Mutating a nanobody against a DsrE family protein

The target was a DsrE family protein from Lactobacillaceae: METKILLHVDQLDRIGEMTSNLTNLLNYRANHPDDHLAVIVVLNGDAIMATLTPSFREQVATFLQAPDVAFHACHNSLNSHGINPNQLQSGVEVVEAGVVDLAIQQDRGFRYIKP

The starting nanobody, numbered sequentially rather than by an antibody scheme, was: QVQLVESGGGLVQPGGSLRLSCAASGSTYGLYRMGWYRQAPGKQRELVAHISRQGNANYADSVKGRFTISRDNAKNTVYLQMNSLKPEDTAVYYCNEIPFGGANIAAIRDRFADSWGQGTQVTVSS

All structures and binding outcomes here were predicted by computer, and none was measured.

The first variant, R53S in CDR2, outperformed the starting design in silico. The arginine had only grazed the target's E93 and V94, whereas serine formed hydrogen bonds to E93 and to the backbone of V94. A small polar side chain probably fitted closer to this strand. Elsewhere, binder G101 gained a backbone hydrogen bond with target V69, although binder R33 lost its salt bridge to E93. R53S became part of the baseline.

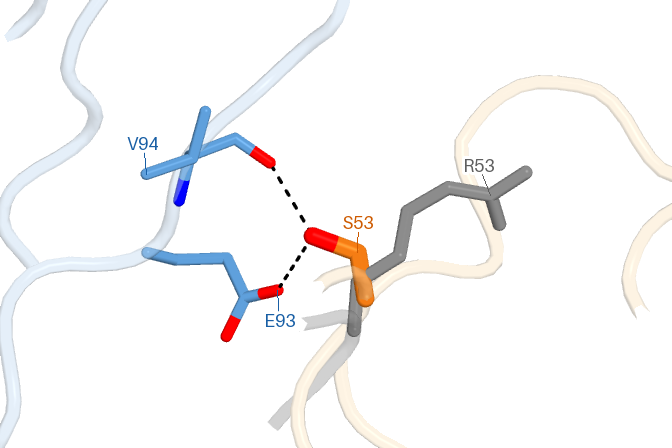
R53S beside target E93 and V94, with the old side chain in gray, the new one in orange and target residues in blue. Only one of the repeated predictions is pictured each time, with dashes for its possible hydrogen bonds; a bond that most other predictions lack is treated as absent in the text.

Pairing Y32M in CDR1 with P99F in CDR3 gave a variant that greatly underperformed the baseline in silico. The tyrosine had rested against the target's H72, E93 and V95 and hydrogen-bonded to its D101, while methionine merely brushed target R108. The new phenylalanine packed against R108 too. Losing the tyrosine's ring and hydroxyl was a plausible cause, but neither mutation was tested alone.

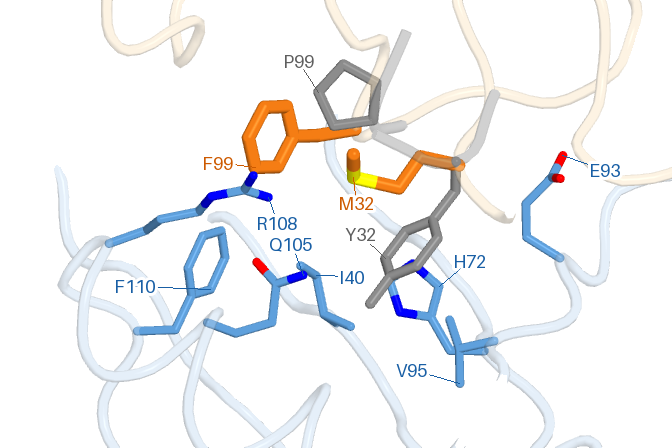
Y32M and P99F, with target residues including H72, E93, V95 and R108.

With Q54N in CDR2 and G101F in CDR3, the nanobody underperformed in silico. Asparagine kept the glutamine's contact with target V94. Phenylalanine lay against target G91, and the glycine's backbone bond to target V69 disappeared. A bulky ring may have suited this part of the loop poorly, though the shorter side chain at 54 could also have contributed.

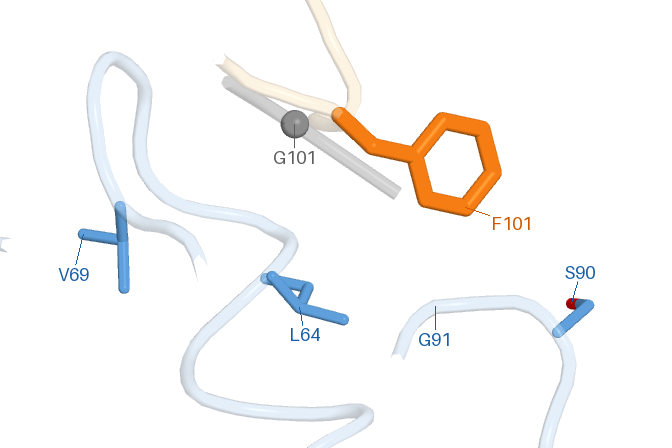
G101F near target L64, V69, S90 and G91.

I108V, in CDR3, underperformed the baseline in silico. Neither isoleucine nor the slightly smaller valine made a consistent contact with the target, so the contacts did not explain the result.

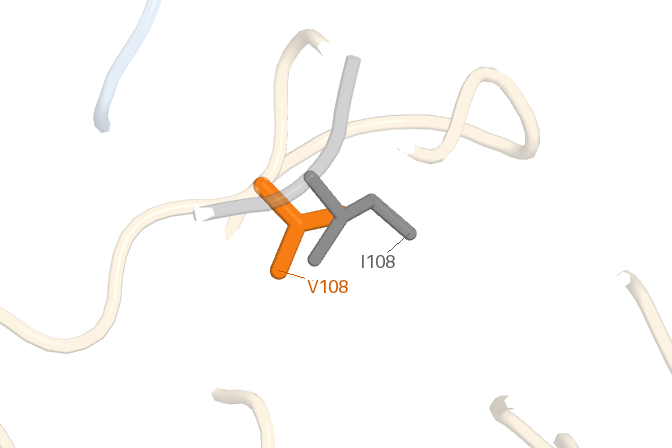
I108V, with no target residue close enough to be drawn.

The CDR3 mutations G101P and N104D together outperformed the baseline in silico. Neither new residue held a stable contact, and proline, which has no backbone NH, gave up the bond to target V69. However, binder A103 gained a backbone hydrogen bond with target L64, and binder R33 recovered its salt bridge to target E93. Proline restricts the backbone and may have favored a useful loop shape, but its effect could not be separated from the aspartate's. Both were carried forward.

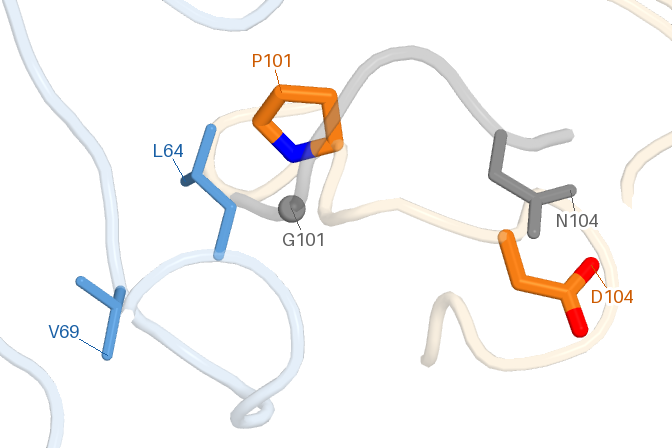
G101P and N104D, shown with target L64 and V69.

Further along CDR3, R109P underperformed in silico. Position 109 had no lasting contact with the target before or after, but its neighbors changed. Binder A103 lost its backbone bond to target L64, and binder R111 lost both its packing against target H36 and its salt bridge to target D68. The proline probably acted indirectly, by bending the loop.

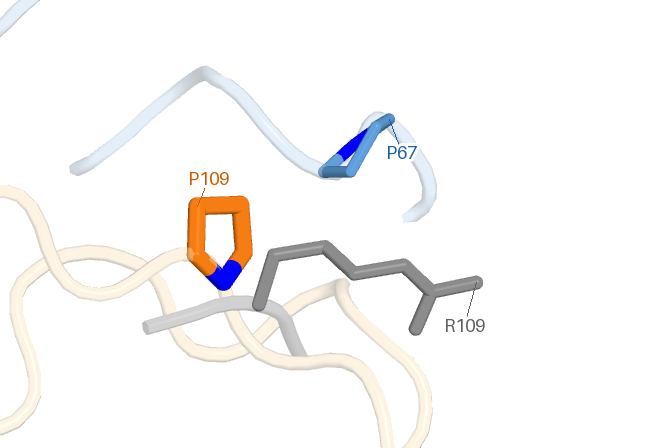
R109P, shown with target P67.

The variant carrying R33I in CDR1 underperformed the baseline in silico. Isoleucine still touched target E93, but a hydrocarbon side chain could not replace the arginine's salt bridge. In this baseline, the acidic glutamate seemed to prefer a positively charged partner.

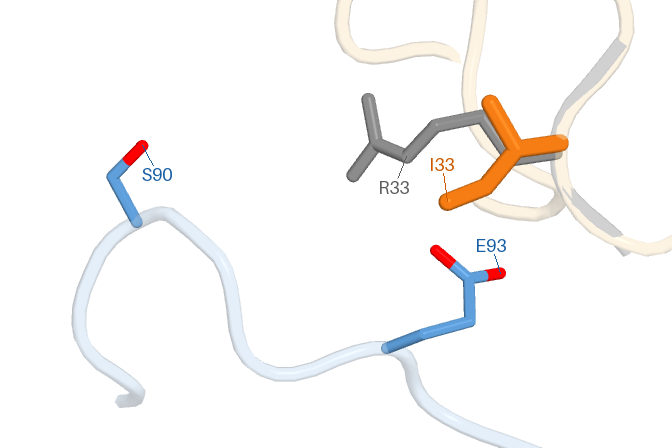
R33I beside target S90 and E93.

E97L and G102P, both in CDR3, underperformed by a wide margin in silico. The variant could not be placed reliably on the target, so its new contacts were unknown. In the baseline, binder E97 had formed a salt bridge with target R108, and binder G102 had lightly touched target L64. Removing the charge, stiffening the loop at a glycine, or both could have been responsible.

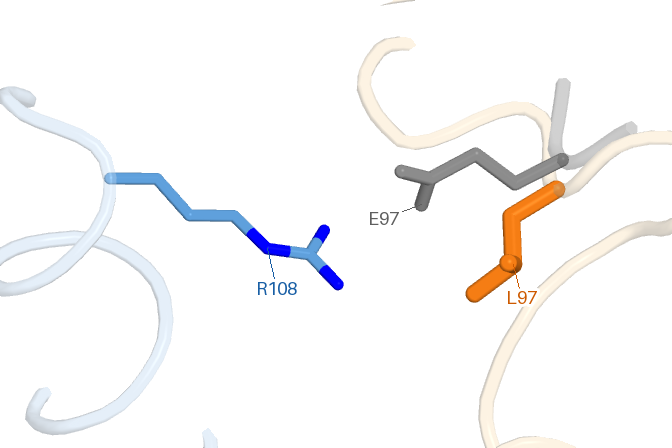
E97L near target R108, with the variant laid onto the earlier design's pose.

Combining L31F in CDR1 with S52L in CDR2 made the nanobody underperform heavily in silico. Position 31 found no consistent partner with either side chain, while the leucine at 52 pressed against target E93, which serine had only skimmed. Some contacts appeared elsewhere, but binder Y32 lost its packing on target E93 and D101. The added bulk may have displaced the tyrosine, though either mutation could have done so.

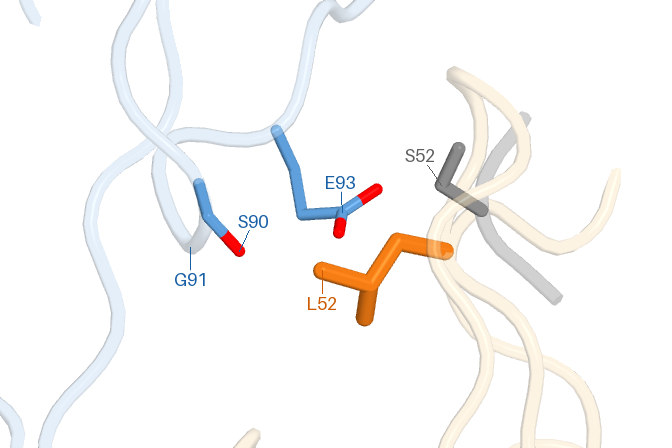
S52L beside target S90, G91 and E93.

F100I in CDR3 greatly underperformed the baseline in silico. Phenylalanine had covered a largely hydrophobic patch formed by the target's A38, I40, D68, V69, A70 and F110. Isoleucine stayed on the patch but no longer reached A70 or F110. Being hydrophobic was apparently not enough without the reach and flat face of the ring.

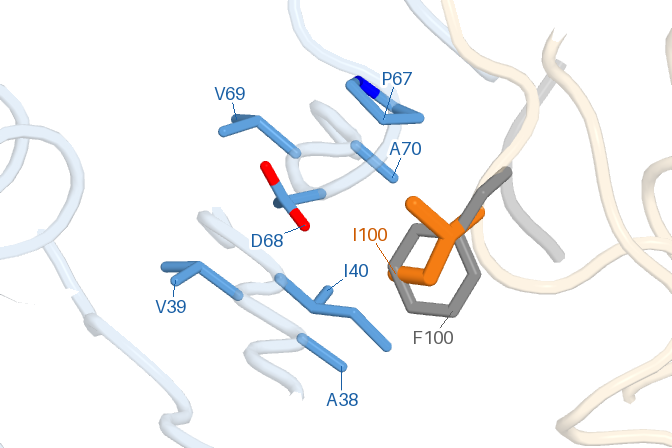
F100I among target residues including A38, I40, D68, V69 and A70.

At the same position, F100K also underperformed by a large margin in silico. No dependable binding arrangement was predicted for it. Lysine lacked the ring and would have brought a charge into a mostly nonpolar site, a likely penalty because burying a charge means stripping away its water.

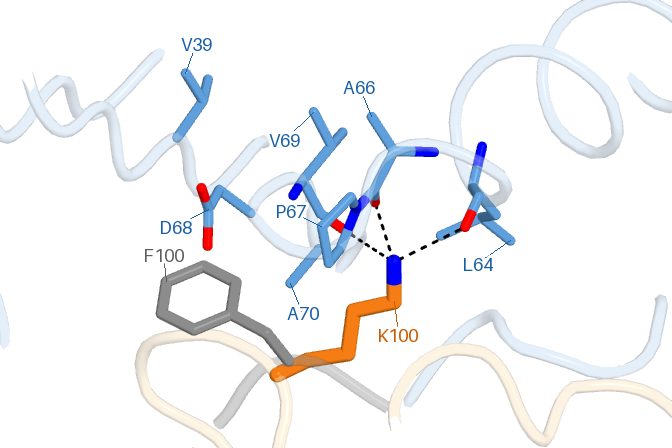
F100K, shown with target residues including V39, L64, D68, V69 and A70.

Next door in CDR3, P99L outperformed the baseline in silico. Proline had just grazed target A70, while leucine also reached the target's H72, Q105 and R108, all lightly. The nanobody shifted, bringing its L31 onto target V95 and E96 and its Y32 onto target I104, at the cost of the contacts that binder Y32 and S53 had made with target E93. The benefit may have come more from this new seating than from the leucine's own contacts. P99L joined the baseline.

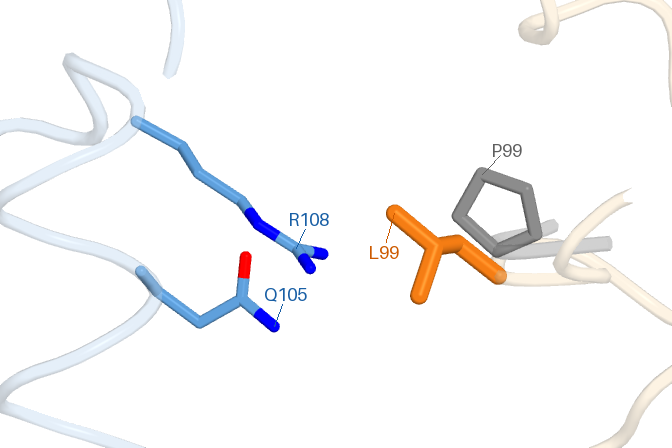
P99L near target Q105 and R108.

Swapping that leucine for its isomer, L99I, gave a variant that underperformed in silico. Isoleucine made only glancing contact with target I40, A70 and R108, and the nanobody moved again. Binder Y32 returned to target E93 and left target I104, while binder L31 came off target V95 and E96. Isoleucine branches closer to the backbone, which may have disfavored the seating that leucine allowed.

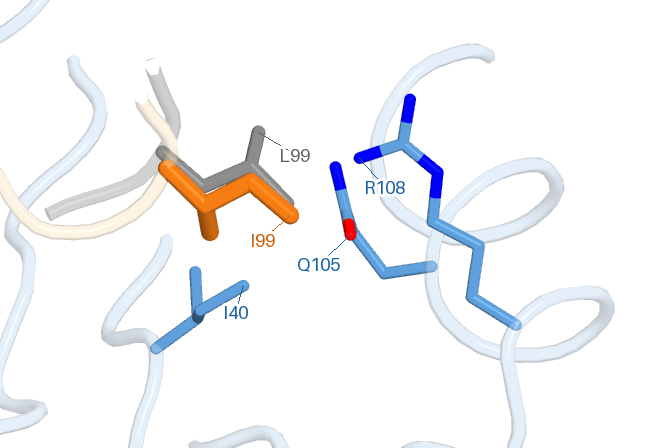
L99I near target I40, Q105 and R108.

Together, R33T in CDR1 and F112L in CDR3 sharply underperformed the baseline in silico. Threonine replaced the salt bridge to target E93 with hydrogen bonds, and position 112 traded a faint contact with target D68 for faint ones with target K4 and A38. Binder P101 also lost contact with target E93, as did binder A103 with target L64 and S90. The result fitted the preference for charge suggested by R33I, although F112L may have shared the blame.

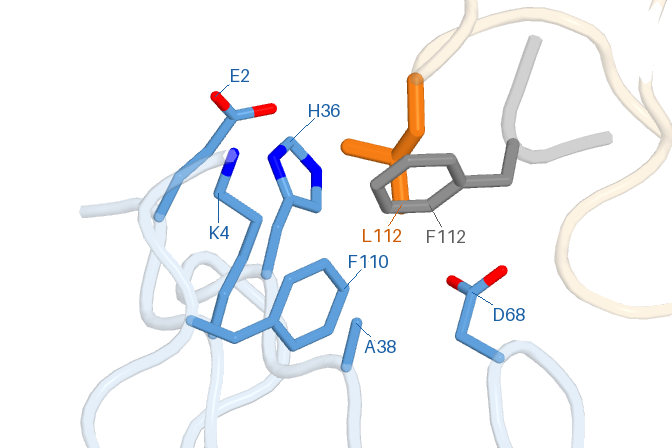
F112L, with target residues including K4, H36, A38 and D68.

A variant with N56R in CDR2 and G102S in CDR3 underperformed substantially in silico. Asparagine had made no regular contact, and arginine only brushed the target's surface between P85 and S90. Serine lost the glycine's light touch on target L64 and G91. The nanobody shifted, gaining contacts through its Y29 but losing those that its L31 and Y32 had acquired with P99L. Both variants that replaced G102 fared badly, hinting that the loop needed glycine there, but each carried a second mutation.

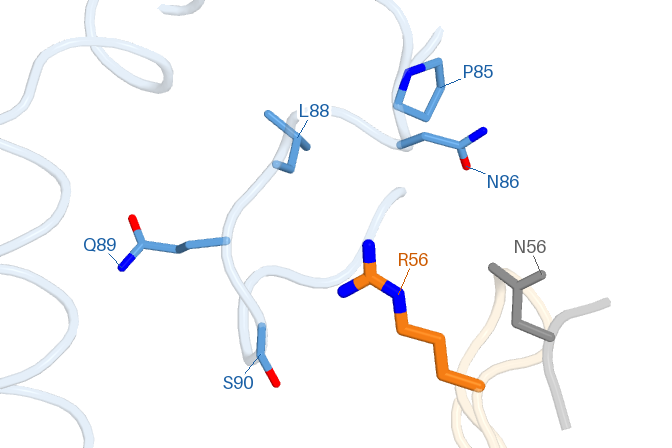
N56R beside target P85, N86, L88, Q89 and S90.

The best design overall carried R53S, P99L, G101P and N104D. It far outperformed the starting nanobody in silico, and its interface was predicted with confidence.

Its sequence was: QVQLVESGGGLVQPGGSLRLSCAASGSTYGLYRMGWYRQAPGKQRELVAHISSQGNANYADSVKGRFTISRDNAKNTVYLQMNSLKPEDTAVYYCNEILFPGADIAAIRDRFADSWGQGTQVTVSS

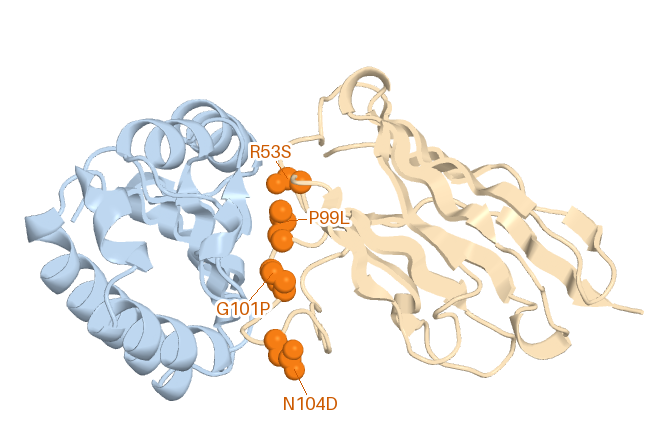
The whole final complex, with the target in pale blue, the binder in pale orange and the side chains that differ from the start as orange spheres.

Against this target, the predictions favored an aromatic ring at binder position 100, spread over the patch around target A38, I40, A70 and F110. They also appeared to favor tyrosine at binder position 32, which in the best design packed against target H72, V95 and I104 and hydrogen-bonded to target D101 and Q105, with binder L31 alongside on target V95 and E96. Complementary charges accompanied these rings, binder R33 pairing with target E93 and binder E97 with target R108, though only R33 was tested alone.

Around those anchors, the predictions favored a small hydrogen-bonding serine at binder position 53, next to the backbone of target V94, along with leucine at 99 and the combination of proline at 101 and aspartate at 104. They disfavored isoleucine or lysine at 100, an uncharged residue at 33, isoleucine at 99, valine at 108 and proline at 109. On the weaker evidence of paired mutations, they also argued against enlarging binder positions 31 and 52 or replacing the glycine at 102.